# Replacements in a minibinder against ribose 5-phosphate isomerase

Target, ribose 5-phosphate isomerase: MTISIGNDHAGPEYKNAIVDYLESNGHIVINHGTDTFESVDYPDFGHPVAYDVESKKADLGIVICGSGNGIAMTVNKHQDIRAALCWTKEIAELARQHNDANIISIPARYTSIPQAVAMVETFLETPFEGGRHANRVKKIACK

Starting binder: DEEERISPEELRRVRARFRRYRGMYRRAGERKLARGASKEEVREFFQRQLRIIVRNLRREGFSEAAVRYFAREFRRFYREFLQ

Co-folded model of the target and the binder:
Amino acid sequence: MTISIGNDHAGPEYKNAIVDYLESNGHIVINHGTDTFESVDYPDFGHPVAYDVESKKADLGIVICGSGNGIAMTVNKHQDIRAALCWTKEIAELARQHNDANIISIPARYTSIPQAVAMVETFLETPFEGGRHANRVKKIACK
Amino acid sequence: DEEERISPEELRRVRARFRRYRGMYRRAGERKLARGASKEEVREFFQRQLRIIVRNLRREGFSEAAVRYFAREFRRFYREFLQ
Repeated sequence: MTISIGNDHAGPEYKNAIVDYLESNGHIVINHGTDTFESVDYPDFGHPVAYDVESKKADLGIVICGSGNGIAMTVNKHQDIRAALCWTKEIAELARQHNDANIISIPARYTSIPQAVAMVETFLETPFEGGRHANRVKKIACK
Repeated sequence: DEEERISPEELRRVRARFRRYRGMYRRAGERKLARGASKEEVREFFQRQLRIIVRNLRREGFSEAAVRYFAREFRRFYREFLQ
């Protein structure tokens, strides 16, 4: 798959481990940064991920900030984006399976790097179940 | 002080967790050093990660003995890594 990823300054170490995992498993990664630890504004790194997923340039997206909230809110302003804030594998599974989430948001300050990689693995491996969930998912976007 | 014994099942779980984490954190430490981080910056990184790990192990229901085991092994790992 092609995966778009973006992060604020809390996330570079998390992104590096996730990219290592993704590329080791044959995925193509579009990395929007940031790659340094100097303070940045998270919307600048979330919006490019949302654009990639909406345009189908990427199949799924990954966004990372300290609590995961701000960058999730950012990408969720995009009509075709369904970003899920996840802090356990089980939440990441359900985000895909029931909610057809197309972006995972990772709270760097509350998850270890190995947990973040495990959540990404689960997110990528879990198909959307469809059925009655599809009707509910269609109602998420505002008009 | 009496040290709690870790059950054989819990010990197996926490050892497997540590071995997996060690590999990932070795690579992370190597990347940081290659990019110019000082040994002190890398030590601080490992210490921050350990605090998160300990909190999360407790949330998962690991006993305090298992948490202490992990923390001891993790500190041993990064002290050796930074030699």

The starting binder's first two helices lay against the target's T111 to V117 stretch and a helix bearing E13, Y14, N16 and D20. This site combined a nonpolar patch at I113, P114 and V117 with acidic side chains and hydrogen-bonding groups. All structures and binding outcomes here were computed, not measured.

## Trial 1

The binder received K to R at position 32 and N to T at position 56. K32 had formed a salt bridge with target E13, while N56 had hydrogen-bonded to and rested against target Q115. These replacements were predicted to compromise binding, and neither was kept. R32 preserved the bridge and reached target F37. T56 held the hydrogen bond but lost the packing, a possible cost of its shorter reach.

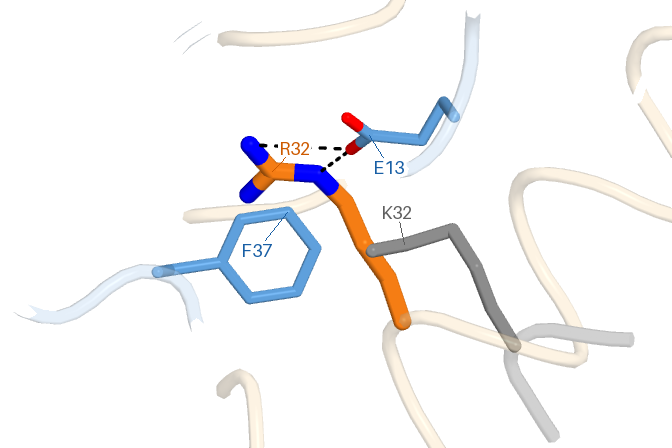
K to R at position 32 near target E13 and F37, with the old side chain gray, the new one orange and target residues blue. Each close-up shows one of several predicted models, with close polar atoms joined by dashes; the discussion ignores those that don't recur across predictions.

## Trial 2

The replacements were Y to V at position 21 and Q to Y at position 49. Y21 had leaned on target P114, and Q49 had hydrogen-bonded to target Y14 and the I113 backbone. The variant was predicted to engage the target far less strongly than the running best and was dropped. It could not be placed reliably on the target, so any explanation, such as crowding by the ring at 49, remained speculative.

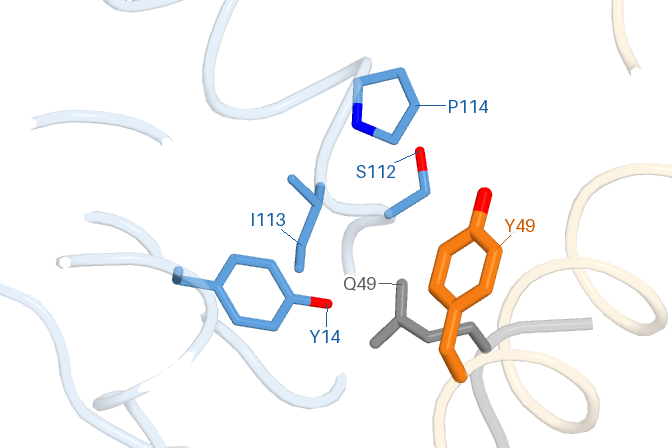
Q to Y at position 49, with target Y14, S112, I113 and P114.

## Trial 3

This trial made N to E at position 56, in helix 2, where the asparagine had contacted target Q115. Predicted affinity turned out higher, and the variant became the running best. E56 stayed against Q115 and hydrogen-bonded to both the side chain and backbone of target S112. The longer side chain probably brought its carboxylate, a strong acceptor, within reach of these donors.

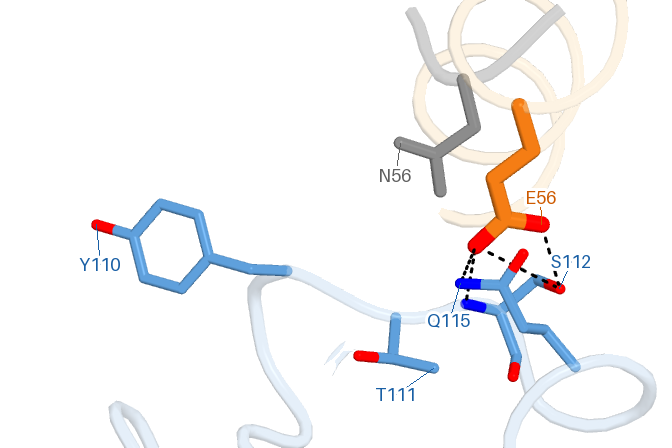
N to E at position 56, with target Y110, T111, S112 and Q115.

## Trial 4

The replacement was R to E at position 76, a helix 3 residue with no persistent target contact. In silico, affinity was essentially unaltered, and R76 was retained. The glutamate also stayed clear of the target, so the charge reversal was presumably too remote to matter.

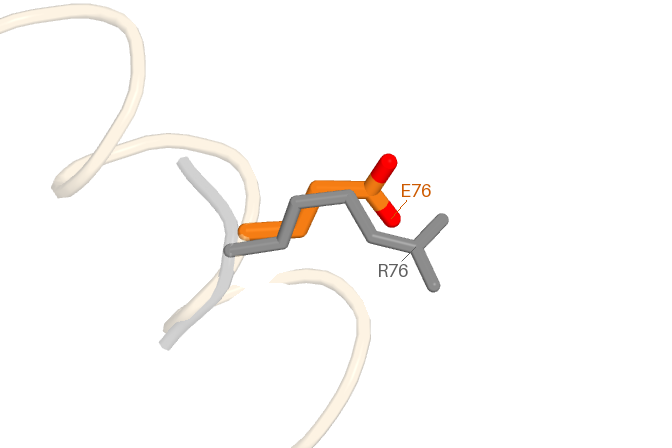
R to E at position 76, with no target residue near enough to show.

## Trial 5

This variant combined M to E at position 24 with Q to I at position 49. M24 had covered target P114 and V117, and Q49 had bonded to target Y14 and I113. Predicted affinity was far lower than for the running best, and the pair was discarded. The model found no dependable binding arrangement. A charge on the nonpolar patch or the loss of hydrogen bonding at 49 could each have contributed.

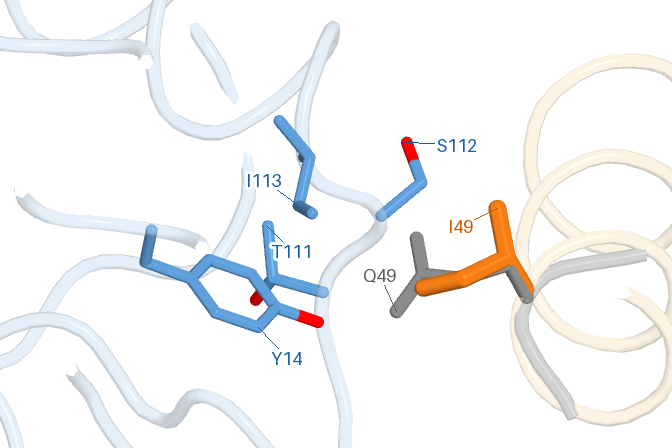
Q to I at position 49, overlaid on the earlier design's pose, with target Y14, T111, S112 and I113.

## Trial 6

Next came Q to R at position 49 alone, replacing the glutamine that linked target Y14 and I113. The modelled grip was much looser, so Q49 stayed. R49 bonded to Y14 but lost I113. Binder F45 also left I113, and binder E56 lost its packing and backbone bond at target S112. Arginine, long and unable to accept hydrogen bonds through its side chain, probably unsettled the neighbouring interface.

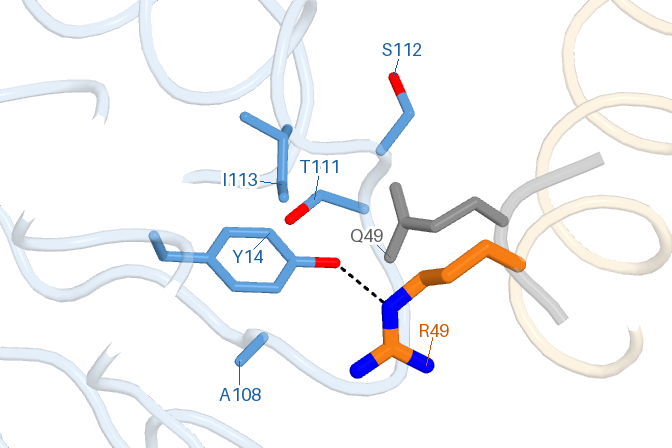
Q to R at position 49, with target Y14, A108, T111, S112 and I113.

## Trial 7

The binder received R to T at position 59, where the arginine had only grazed target W87 and T88. Binding was expected to be largely untouched, and the running best stood. T59 made no lasting contact, suggesting that this edge of the interface had contributed little.

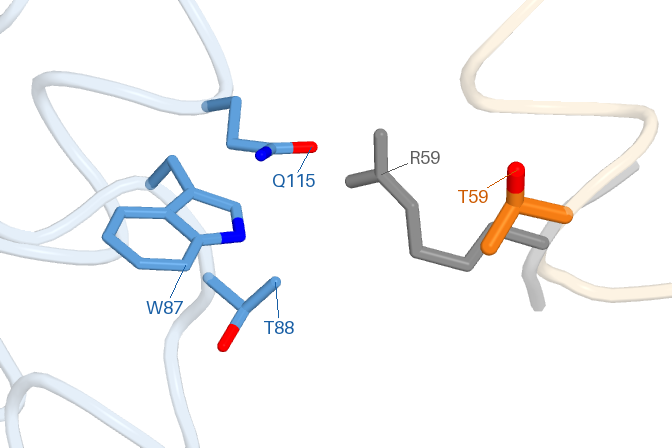
R to T at position 59, with target W87, T88 and Q115.

## Trial 8

The replacements were Y to W at position 21, which lay on target P114, and K to V at position 32, which paired with target E13. The variant was predicted to engage about as strongly as the running best and was not adopted. W21 remained on P114, and V32 touched E13 without a salt bridge. Binder R31 and R35 formed bridges to E13, perhaps compensating, while binder M24 reached target I113.

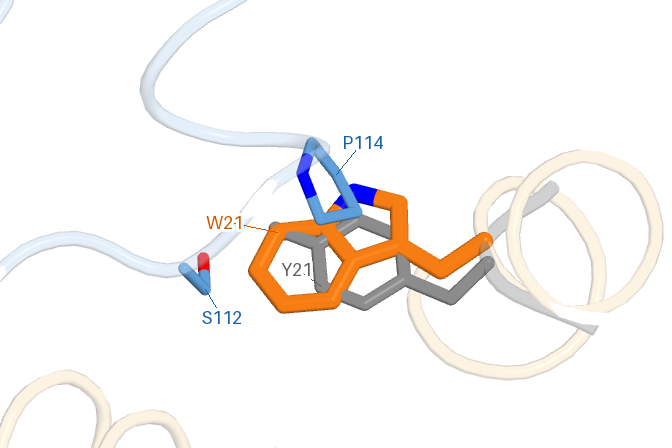
Y to W at position 21, with target S112 and P114.

## Trial 9

This trial made M to Y at position 24, over target P114 and V117. Computed affinity was about the same, and M24 was kept. The ring covered the same residues, so the patch apparently accepted either nonpolar surface. Binder I52 gained contact with target R109, while binder Q49 lost its bond to the target I113 backbone.

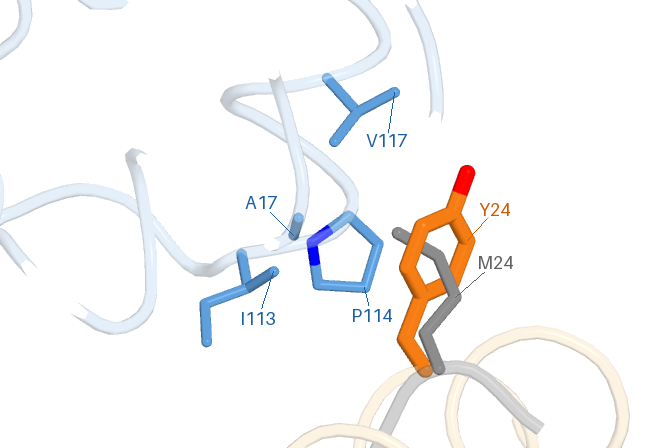
M to Y at position 24, with target A17, I113, P114 and V117.

## Trial 10

This variant carried Y to F at position 21 and E to Q at position 56. Y21 had rested on target P114, and E56 had bonded to target S112. In silico, the pair lowered affinity sharply, and it was set aside. F21 still met P114, whereas Q56 lost the S112 bonds and merely brushed target W87, Y110 and Q115. The neutral amide, a weaker acceptor than carboxylate, was the likelier cause.

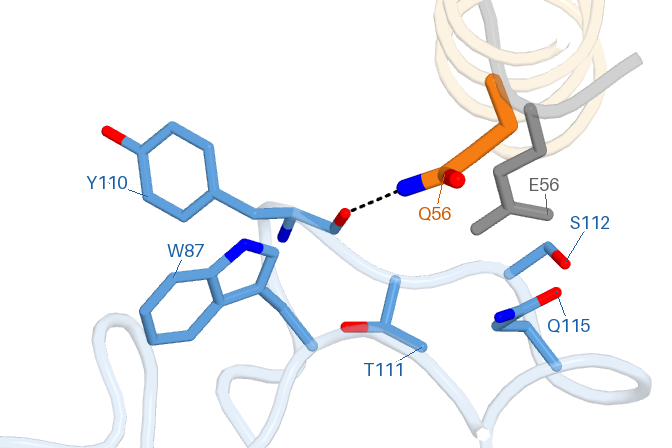
E to Q at position 56, with target W87, Y110, T111, S112 and Q115.

## Trial 11

The replacements were R to V at position 31 and I to V at position 52. R31 had lain against target N16 and formed a salt bridge with D20, while I52 had sat on target T111 and S112. Predicted affinity fell far below that of the running best, which was retained. V52 kept its partners and added target Y110, but V31 made no sustained contact, and binder M24 slipped off target V117. Losing the arginine's reach and charge seemed the more plausible cause.

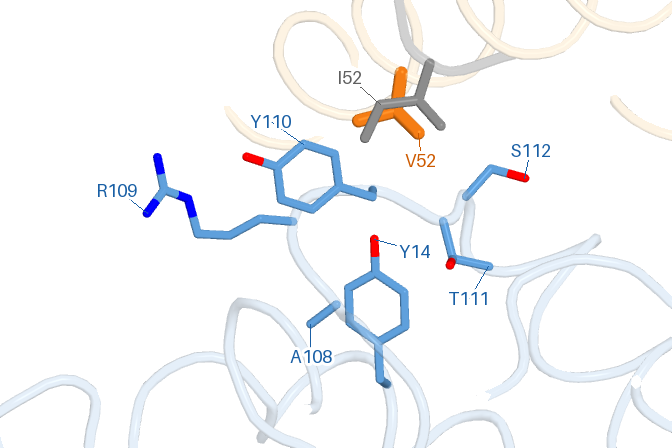
I to V at position 52, with target Y14 and A108 through S112.

## Trial 12

The binder received M to R at position 24, over target P114 and V117, and K to M at position 32, the partner of target E13. The modelled grip was looser, and the variant was dropped. R24 exchanged V117 for target I113, and M32 lay against E13 and F37. Binder R31 and R35 bridged to E13, but binder R48 came near the like-charged target R109. Binder Q49 and E56 lost their bonds to the target backbone. A charge on the nonpolar patch may have shifted the binder.

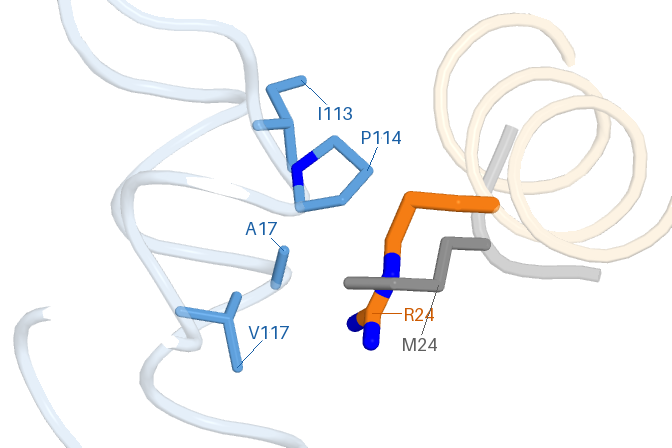
M to R at position 24, with target A17, I113, P114 and V117.

## Trial 13

This trial paired Y to H at position 25 with R to Y at position 27. Y25 had covered target I113 and P114, while R27 had scarcely reached target D20. Binding was predicted to change little, and neither was carried forward. The smaller H25 kept only P114, but Y27 rested against D20 and hydrogen-bonded to it, and binder I53 met target S112. Gains and losses may have cancelled.

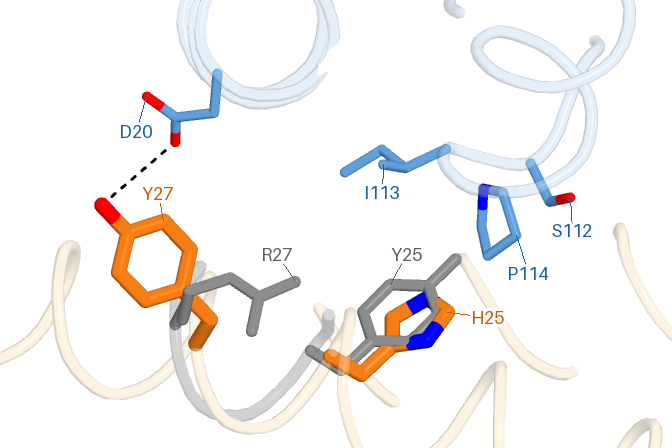
Y to H at position 25 and R to Y at position 27, with target D20, S112, I113 and P114.

## Trial 14

The replacements were R to S at position 35, marginally in contact with target N16, and I to V at position 52, against target T111 and S112. The variant was predicted to engage about as strongly as the running best, which stood. S35 had no regular partner, and V52 preserved the isoleucine's contacts. This tolerance of valine pointed further to position 31 as the source of the loss in trial 11.

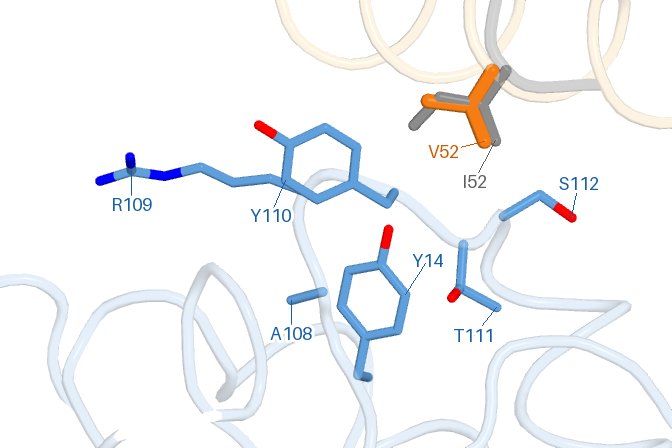
I to V at position 52, with target Y14 and A108 through S112.

## Trial 15

This variant combined M to W at position 24, on target P114 and V117, with E to Q at position 56, bonded to target S112. Computed affinity turned out much lower, and both were discarded. W24 extended its coverage to target A17, but binder R31 lost its bridge to target D20. Q56 bonded to the S112 side chain but no longer to its backbone. Glutamine at 56 had again accompanied a large decline, although tryptophan's bulk could have shared the blame.

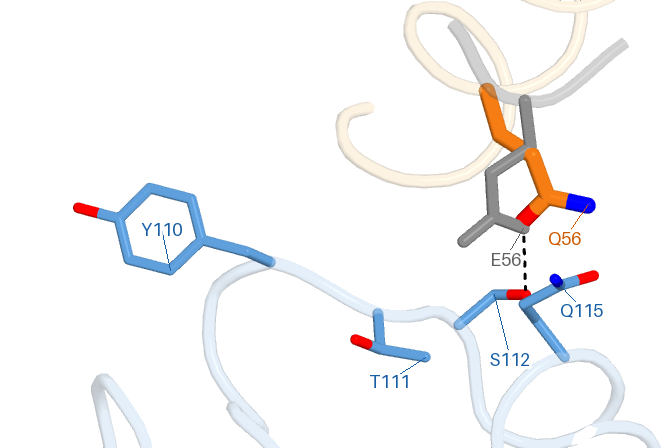
E to Q at position 56, with target Y110, T111, S112 and Q115.

## Trial 16

The replacements were K to M at position 32 and Q to E at position 49. K32 had paired with target E13, and Q49 had bonded to target Y14 and the I113 backbone. In silico, affinity rose, and the variant became the running best. E49 kept both bonds and lay against Y14, plausibly offering a stronger acceptor of the same shape. M32 met E13 and target F37, binder R35 bridged to E13, and binder R35 and A37 also contacted F37. Neither replacement could be credited separately.

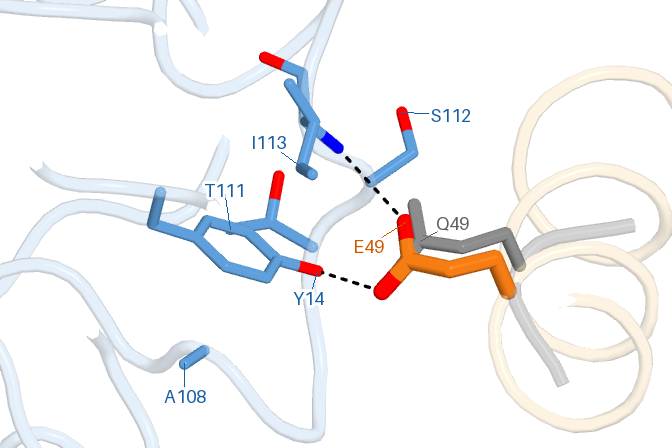
Q to E at position 49, with target Y14, A108, T111, S112 and I113.

## Trial 17

This trial made E to M at position 49, replacing the glutamate bonded to target Y14 and I113. Predicted affinity was lower than for the running best, and E49 stayed. M49 made only faint contact with Y14. Binder F45 and E56 lost their packing against target I113 and S112, respectively, though binder R27 bridged to target D20. Similar length without a good acceptor was apparently insufficient.

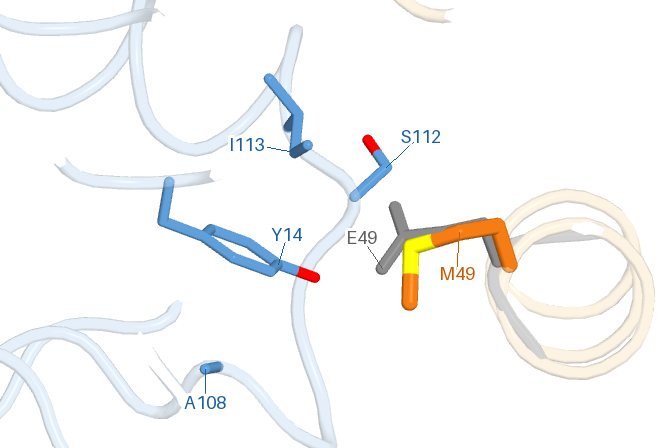
E to M at position 49, with target Y14, A108, S112 and I113.

## Trial 18

The replacement was E to Y at position 49, again the link to target Y14 and I113. The predicted grip was far looser, and the tyrosine was not kept. Y49 lay against target Y14, A108 and R109 and bonded to the A108 backbone, while binder A28 met target E13. However, the original hydrogen bonds disappeared, and binder F45 and E56 lost the same packing as in trial 17. The bulky ring probably found its new partners at the expense of the existing fit.

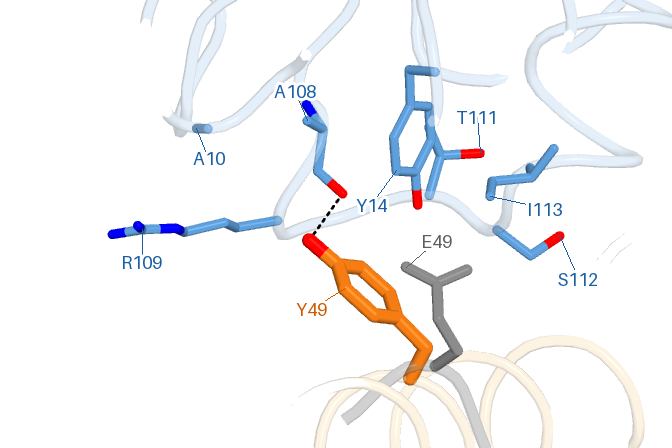
E to Y at position 49, with target A10, Y14, A108, R109, T111, S112 and I113.

## The resulting design

The overall best came from trial 16 and carried K to M at position 32, Q to E at position 49 and N to E at position 56. Its interface was modelled with confidence, and it was predicted to bind far better than the starting design.

Final binder: DEEERISPEELRRVRARFRRYRGMYRRAGERMLARGASKEEVREFFQRELRIIVRELRREGFSEAAVRYFAREFRRFYREFLQ

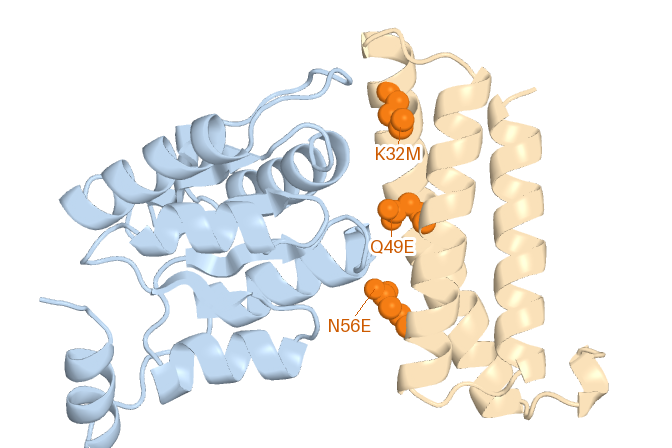
The final complex, with the target pale blue, the binder pale orange and side chains that differ from the start as orange spheres.

## What the target favored

The predictions favored glutamates at binder positions 49 and 56. E49 bonded to target Y14 and the I113 backbone, and E56 to target T111 and S112. Glutamine also served at 49, but arginine, methionine and tyrosine were unfavorable there, as was a variant containing isoleucine. Both variants with glutamine at 56 fared much worse.

Around target I113, P114 and V117, the predictions favored aromatic or nonpolar side chains at binder positions 21, 24, 25 and 45, with an aliphatic residue at 52 against the adjoining loop. Some changes of size were tolerated, but both variants with a charge at 24 did poorly, each alongside another replacement.

Binder R31, paired with target D20, appeared worth preserving. Position 32 could be nonpolar, with methionine reaching target F37, when a nearby binder arginine paired with target E13. Positions 59 and 76 mattered little. Overall, the predictions favored keeping the hydrogen bonds at 49 and 56 over trading them for bulk and new contacts.